Mutating a minibinder against a HEAT repeat protein

The target is a HEAT repeat protein from the PVC group.

Target sequence: MSQSHRKYEEIGEWSHEVVERALRDDDTEVLLRAVIGVSMHHDDWRYAQGLCVRLSTHHHFNVRGNAVLGFGHIARVHQQLDRATVQPIIEAALRDTNDYIRGHGHDAADDTAHFLGWSYDEKPVA

Starting minibinder sequence: MKKIKEDIEYYFEKYVKRFLRYNGGVIDPKKIVYLVKELFPNVDPEEILKLFLSFEKRNNIKR

In silico complex, binder last:
């Protein structure tokens, strides 16, 4: 009973249970909000990053765009992301043919540059 | 803290550029305060407004 005072369950509006159900059901409406809410409010940046990475390839463009935007929120809130994992995803968004994805790519690139000091060699105007 | 002011002003610059580019050049201080408040929920909206008005003056931004 050495860790009886710790809880591994997340407590909050966007609990792991809510997110897992939305992922199982492919509930686009919930996933759209959850990926932003988790990025802004969840205290575990690795969990938030993992959700954004997973949803960055979602079939619905709004979910993909919000996942990319979420990287900027994580950078602001936590000042941590795995650059090797995340920067290529943002760079791909900057080149996406979908205007929505490109716009969120620019937001995320700006935020990661500001908060994390990342550099982007290709900066197409959105 | 000086860092939080710098981060808030980073967003002021970002949103001002967006309004100048996409909103017909119309800058709305109330909307900027609202947008920044969502990103910095622990900062008083009145303080955000005060920071924005100071930022406008320093950067010669006209409405």
């Amino acid at each position: 009973m050495s860790q009886s005072h710790r809880k591994y369950e997340e407590i909050g509006e966007w609990s792991h249970e809510v997110v897992e159900r939305a992922l199982r059901d492919d509930d686009t409406e919930v996933l759209l909000r959850a990926v932003i809410g988790v990025s802004m409010h969840h205290d575990d940046w690795r969990y938030a990053q993992g959700l954004c990475v997973r949803l960055s390839t979602h079939h619905h463009f709004n979910v993909r765009g919000n996942a990319v935007l979420g990287f900027g929120h994580i950078a602001r809130v936590h000042q941590q992301l795995d650059r090797a994992t995340v920067q290529p995803i943002i760079e791909a968004a900057l080149r996406d043919t979908n205007d929505y994805i490109r716009g969120h790519g620019h937001d995320a690139a700006d935020d990661t540059a500001h908060f994390l000091g990342w550099s982007y060699d290709e900066k197409p105007v959105a | 803290m000086k860092k939080i002011k710098e981060d808030i002003e980073y967003y002021f610059e970002k949103y001002v550029k967006r309004f100048l580019r996409y909103n017909g050049g119309v800058i709305d201080p109330k909307k900027i305060v609202y947008l920044v408040k969502e990103l910095f929920p622990n900062v008083d909206p009145e303080e955000i407004l005060k920071l924005f008005l100071s930022f406008e003056k320093r950067n010669n931004i006209k409405r």

All structures and effects on binding described here come from computation, and none has been measured.

The first candidate carries K14H, R21Y and L39M, and its predicted binding is much weaker than that of the starting design. K14, in the binder's first helix, forms salt bridges with target D107 and D111. Histidine hydrogen-bonds to D107 and D110 instead, but it is shorter and usually uncharged, and the bridges disappear. In the second helix, M39 packs against target H73 and R76 without the backbone hydrogen bond that L39 makes to R76. Position 21 only grazes the target with either side chain. Both lost interactions could contribute, and the starting sequence remains the working design.

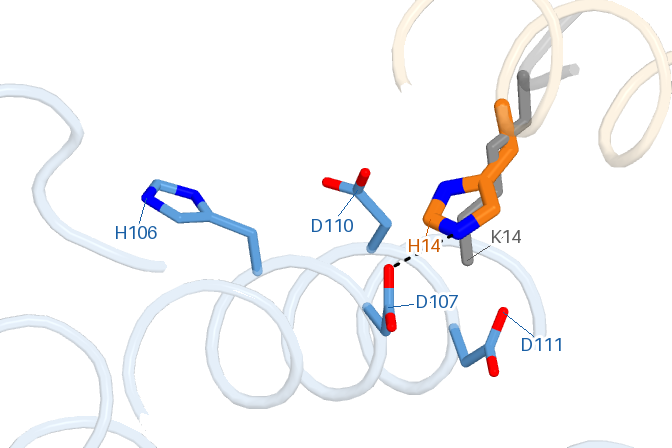
K14H beside target D107, D110 and D111, with the old side chain gray, the new one orange and target residues blue. Only one of the repeated predictions is pictured each time, with dashes for its possible hydrogen bonds; the discussion ignores those that don't recur across predictions.

Combining D7S, Y10F and K14E is expected to reduce affinity sharply. No reliable bound arrangement emerges, so only the original contacts can guide an explanation. Binder D7 hydrogen-bonds to target H114 and rests against F115. Binder Y10 lies across D110, D111, H114 and F115, hydrogen-bonding to the two aspartates. Phenylalanine lacks its hydroxyl, while glutamate at position 14 would bring negative charge to an already acidic patch.

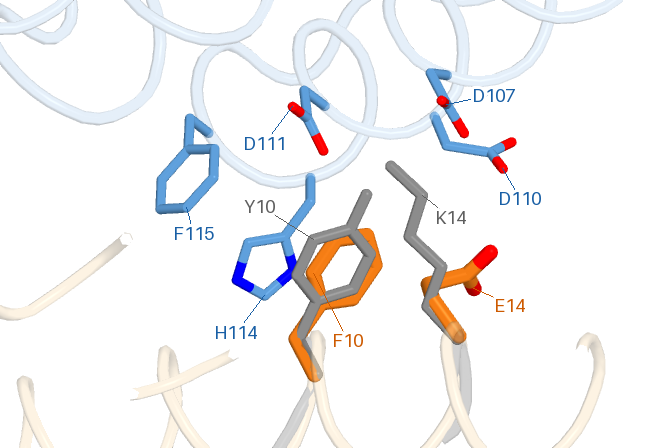
Y10F and K14E laid onto the working design's pose, near target D107, D110, D111, H114 and F115.

With D7H, K37H and K62L, predicted binding is reduced. H7 preserves both the hydrogen bond to target H114 and the packing against F115, and positions 37 and 62 have no lasting contact before or after. The contacts leave this loss unexplained.

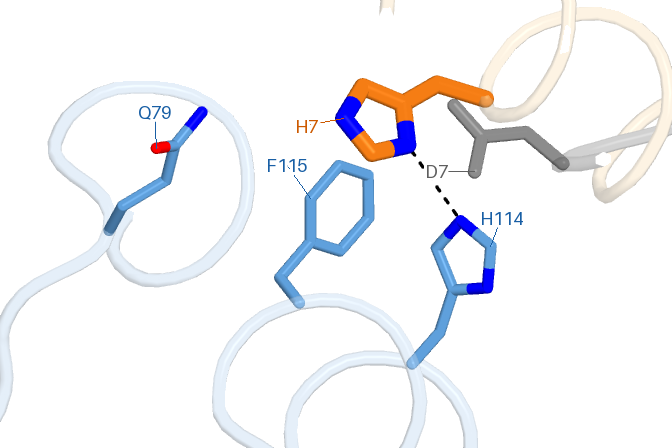
D7H with target Q79, H114 and F115.

The next candidate pairs Y11F with I32V and gives a predicted loss. Y11, in the first helix, packs against target R76, D111 and F115 and hydrogen-bonds to D111. Phenylalanine keeps the packing but cannot make that bond. The missing hydroxyl is a plausible cause, although I32V, away from the interface in the second helix, may also matter.

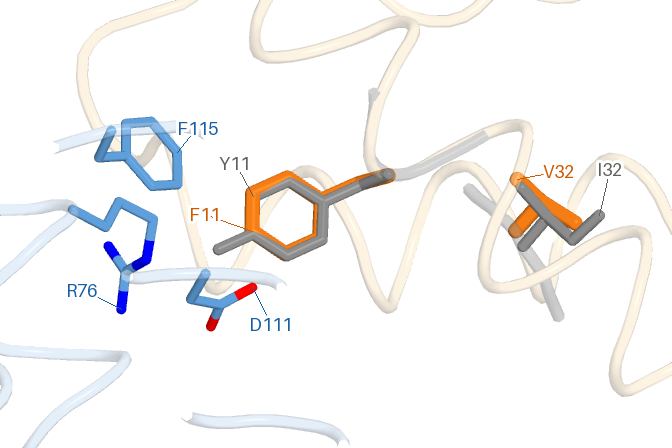
Y11F and I32V, with target R76, D111 and F115.

For Y10A with R21F, the predicted effect is strongly negative. The model cannot place this binder with confidence. Since R21 only brushes target V125, suspicion falls on position 10, where a methyl group can replace neither the ring's broad packing nor the side chain's hydrogen bonding.

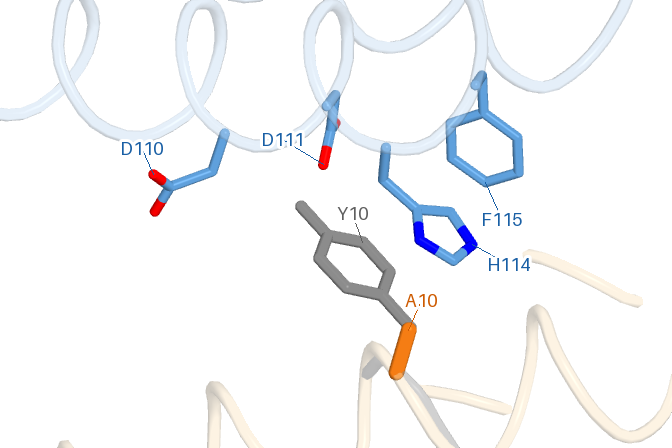
Y10A superimposed on the working design's pose, beside target D110, D111, H114 and F115.

Introducing K14R and N60G is expected to enhance affinity. R14 retains the lysine's salt bridges to target D107 and D111, its packing on D107 and its hydrogen bond to that residue's backbone. Arginine's flat guanidinium group offers more hydrogen-bond donors and may fit the carboxylates better. No new contact appears, however, and N60G, in a loop clear of the target, could share the credit. Both mutations enter the working design.

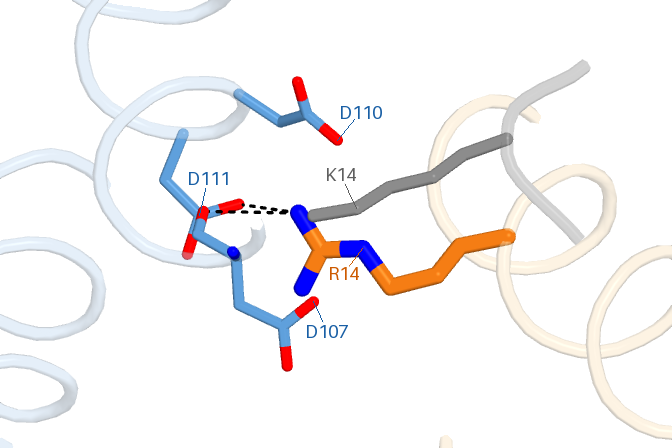
K14R facing target D107, D110 and D111.

A candidate with E6K, Y10H and Y11F has much weaker predicted binding. It yields no dependable model of the complex. Binder E6 is marginal, just reaching target H114, but the other mutations alter both tyrosines that hydrogen-bond to D111. Changing them together may disturb that region, though this candidate cannot separate their effects.

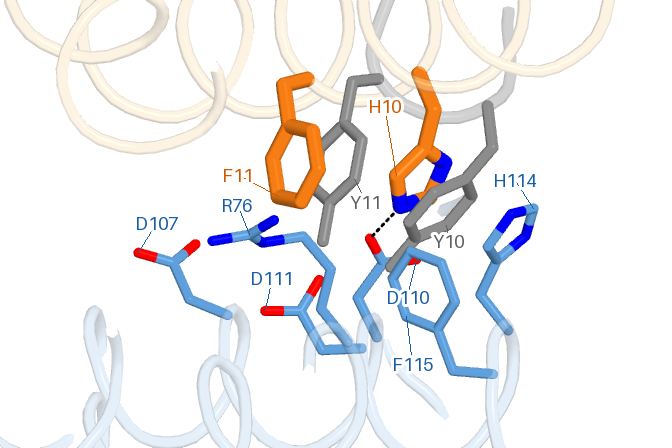
Y10H and Y11F among target R76, D107, D110, D111, H114 and F115.

Y11H, R14Y and F40L together produce a large predicted loss. The binding position becomes uncertain. Tyrosine cannot reproduce the salt bridges of R14, and the other mutations shrink side chains that pack against target R76, one in the first helix and one in the loop after the second. Losing the positive charge is a likely contributor.

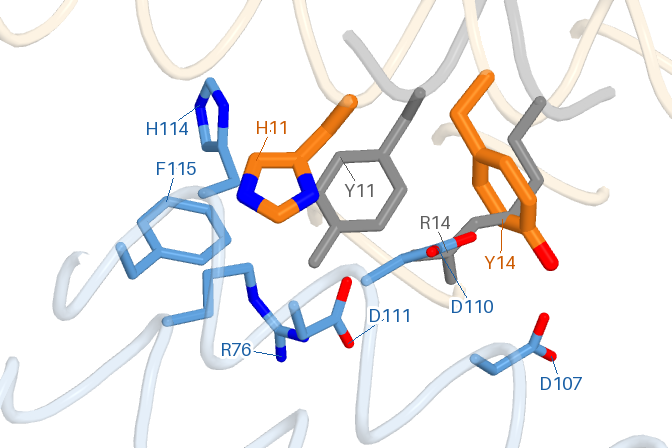
R14Y and Y11H overlaid on the working design's pose, with target R76, D107, D111 and F115.

When Y10A is paired with Y34I, predicted binding is greatly reduced. Again no credible complex results. Y34, in the second helix, has no persistent target contact. Alanine at position 10 has now fared poorly with different partners, which strengthens the inference that this site needs a substantial side chain.

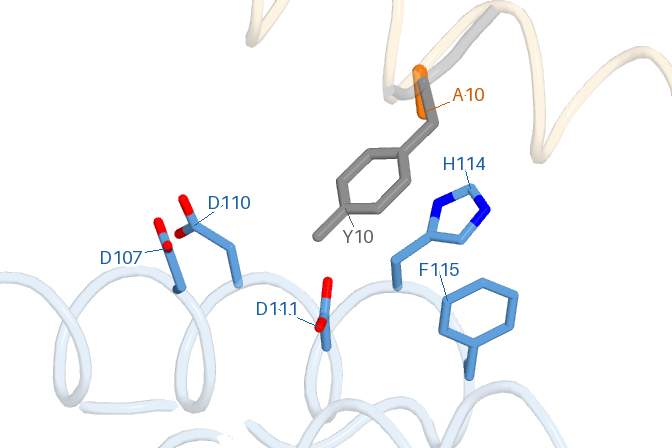
Y10A placed in the working design's pose, near target D110, D111, H114 and F115.

The combination of D7N, Y10I and Y11E has a strongly negative predicted effect. Its placement is too uncertain to read new contacts. The neighboring rings that pack against target F115 are both gone, and glutamate would introduce a negative charge near D111. Either could be costly, and the milder change at position 7 cannot be judged separately.

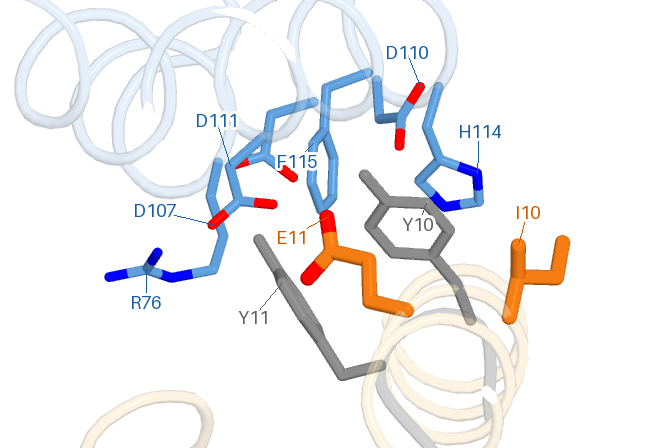
Y10I and Y11E laid onto the working design's pose, with target R76, D110, D111, H114 and F115.

E6T, Y34N and L39Q are expected to reduce affinity substantially. The binder shifts on the target. Where L39 engages target R76, Q39 packs against W14 and M40 and hydrogen-bonds to W14 and the backbone of R33, while its own backbone bonds to H41. Neither T6 nor N34 holds a contact. The new hydrogen bonds apparently do not compensate for leaving the original arrangement, a reminder that a well-connected residue need not mean a better interface.

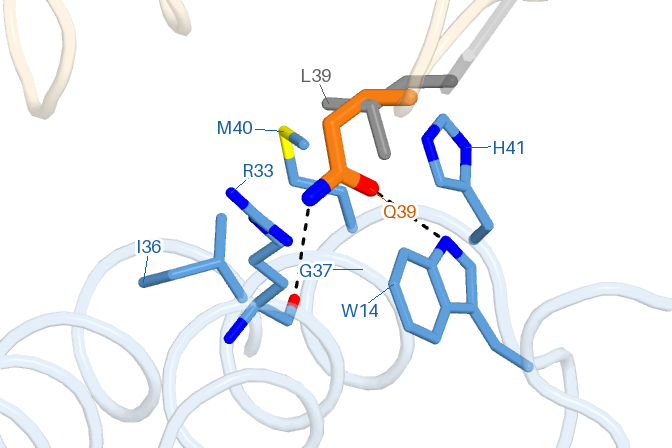
L39Q with the earlier binder laid onto the new pose, near target W14, R33, M40 and H41.

With Y11F and K30E, predicted binding is much weaker. As before, F11 keeps the ring packing and loses the hydrogen bond to target D111. Position 30, in the second helix, stays out of contact. Its charge reversal might be unfavorable near an acidic target, but the contacts do not account for the size of the loss.

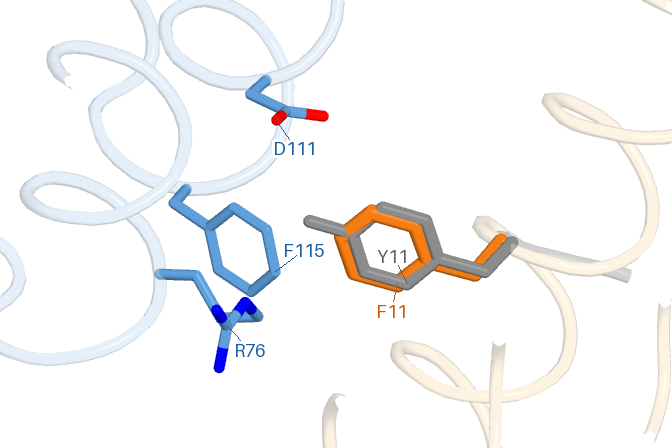
Y11F between target R76, D111 and F115.

The candidate carrying K3Q, K5E and Y10H shows a predicted gain. H10 packs against target D110, H114 and F115 and hydrogen-bonds to D111, giving up the tyrosine's packing on D111 and its bonds to the target backbone. A smaller polar ring thus seems sufficient here. Positions 3 and 5, early in the first helix, make no stable target contact, and the gain cannot be assigned to any one mutation. All three join the working design, in which Y11 still packs in place but no longer hydrogen-bonds to D111.

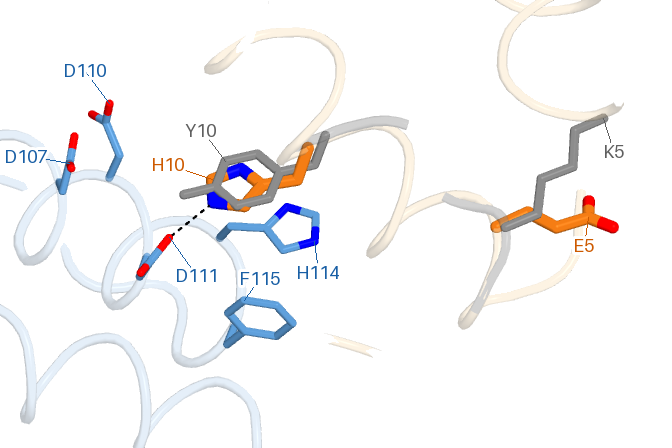
Y10H and K5E, with target D107, D110, D111, H114 and F115.

On this background, I4L with Y11F brings a large predicted loss. The model finds no convincing placement. I4, in the first helix, has no regular target contact, and Y11 now has no hydrogen bond to D111 to lose. An effect on the binder's own packing is possible, but the contacts offer no explanation.

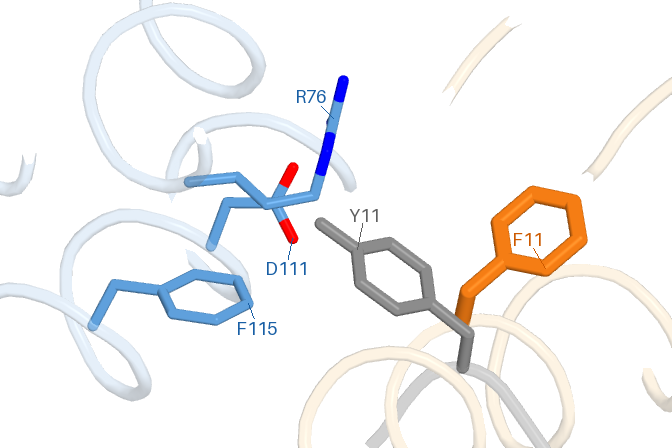
Y11F alongside target R76, D111 and F115.

Pairing E6K with Y11F leaves predicted binding essentially unchanged. F11 packs against target R76, D111 and F115 just as tyrosine does, and K6, like E6, only skims H114. The hydroxyl at position 11 is therefore dispensable in at least this setting. This sequence differs from the much poorer E6K, Y10H and Y11F candidate only by K3Q and K5E, so residues outside the interface can strongly influence a prediction. With no gain, the working design keeps E6 and Y11.

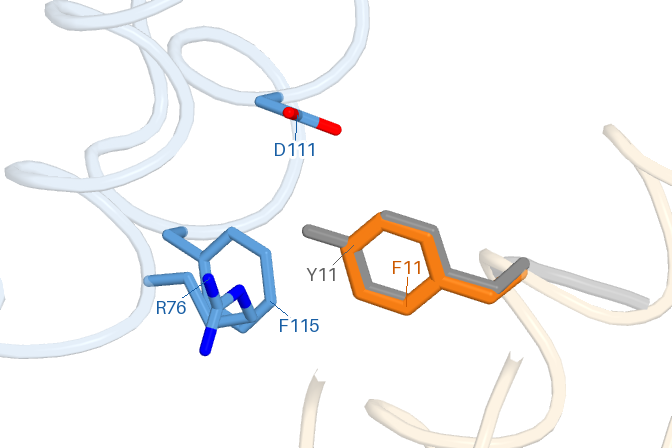
Y11F in relation to target R76, D111 and F115.

For Y11F with N23P, predicted binding is sharply reduced. No trustworthy complex is obtained. N23 sits in the loop after the first helix, without a lasting target contact. Proline restricts the backbone and might disturb the arrangement of the helices, although the variable results with Y11F leave the cause open.

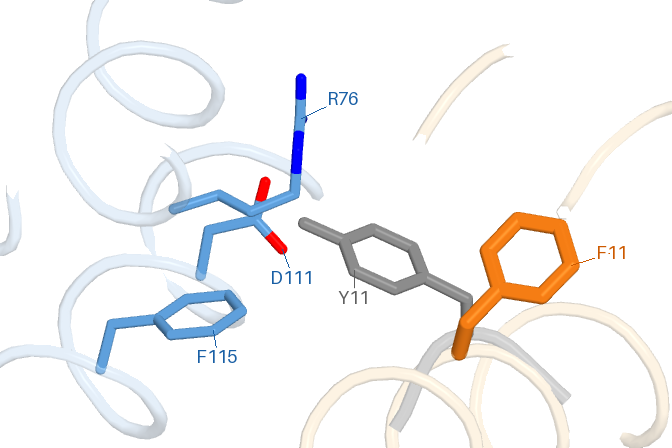
Y11F superimposed on the working design's pose, with target R76, D111 and F115.

D7T, H10N and R14Y give a strongly negative predicted effect. The bound position is again unresolved. These mutations run along one face of the first helix, changing the partner of target H114, removing the ring at position 10 and eliminating the charge that pairs with D107 and D111. Every candidate without lysine or arginine at position 14 has fared much worse, though always with other mutations present.

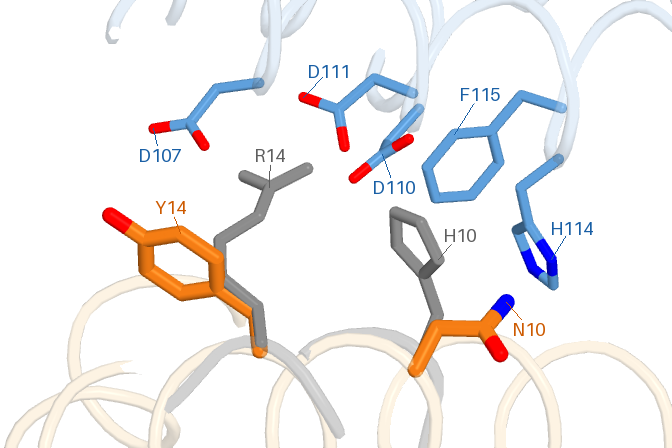
R14Y and H10N overlaid on the working design's pose, near target D107, D110, D111, H114 and F115.

With Y22S and F40Y, predicted binding is about the same. Y40 packs against target R76 as F40 does, consistent with either aromatic ring being able to lie against an arginine. Position 22, at the end of the first helix, remains out of contact, and binder Y11 loses its packing on D111 without an evident net cost. Neither mutation is carried forward.

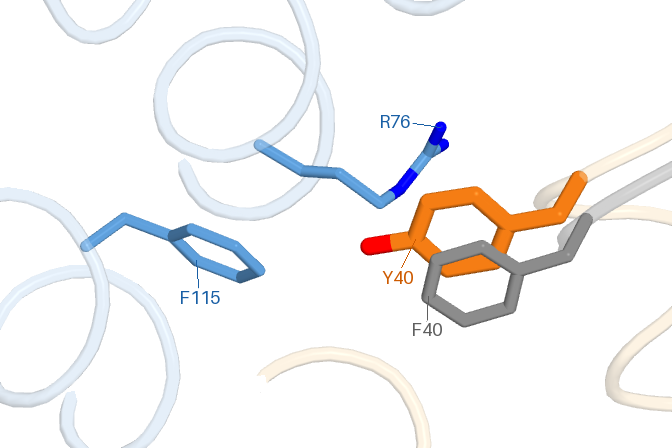
F40Y with target R76 and F115.

Combining Y11F, E38V and F40Y is expected to reduce affinity greatly. The model gives no secure placement. Both aromatic swaps have been tolerated in separate candidates, which casts suspicion on E38V. Binder E38 only brushes target M40, but valine is less favorable in helices and might unsettle neighboring L39. Alternatively, the two ring changes may be incompatible, since both residues pack against R76.

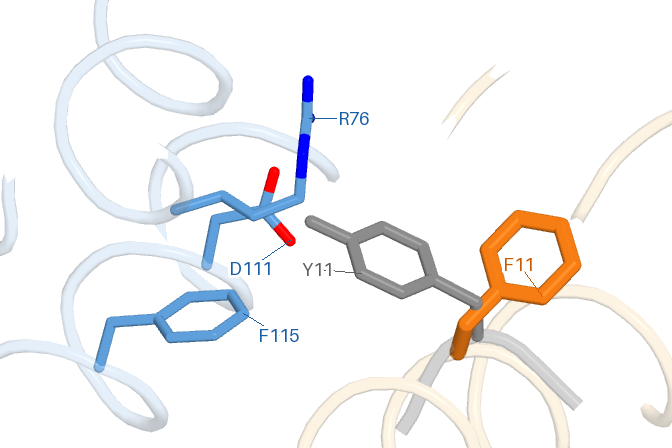
Y11F placed in the working design's pose, beside target R76, D111 and F115.

The best design overall carries K3Q, K5E, Y10H, K14R and N60G. Its interface is modelled with confidence, and its predicted binding is much stronger than that of the starting design.

Final sequence: MKQIEEDIEHYFERYVKRFLRYNGGVIDPKKIVYLVKELFPNVDPEEILKLFLSFEKRNGIKR

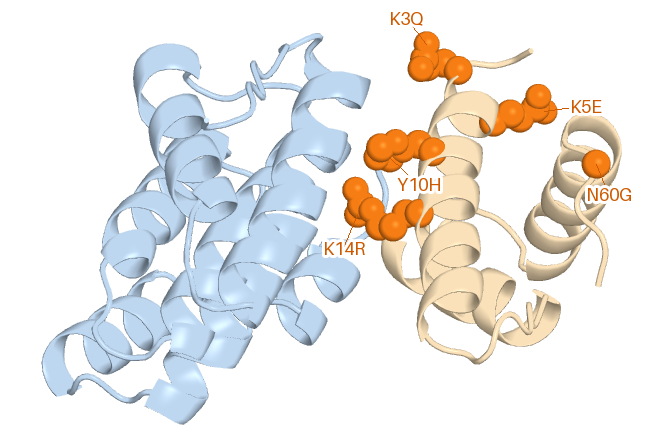
The whole final complex, with the target pale blue, the binder pale orange and side chains that differ from the start as orange spheres.

Against this target, the predictions favor a binder helix that presents positive charge to the acidic patch and rings to the adjoining surface. Position 14 favors arginine or lysine for salt bridges with target D107 and D111, with arginine present in the best design. Binder R18 also pairs with D107, though it is never varied. Position 10 favors a polar ring, histidine or tyrosine, that covers target D110, H114 and F115 and hydrogen-bonds to D111. Position 11 needs a ring against R76, D111 and F115, and tyrosine is more dependable than phenylalanine. Aspartate remains the best-supported choice at position 7, facing H114 and F115. Target R76 is also held by binder L39, through packing and a backbone hydrogen bond, and by phenylalanine or tyrosine at position 40.

The predictions argue against neutral or acidic residues at position 14, non-aromatic residues at 10, glutamate or histidine at 11, and methionine or glutamine at 39. Because every candidate combines mutations, these preferences remain inferences, and even positions that never touch the target should not be assumed free to change.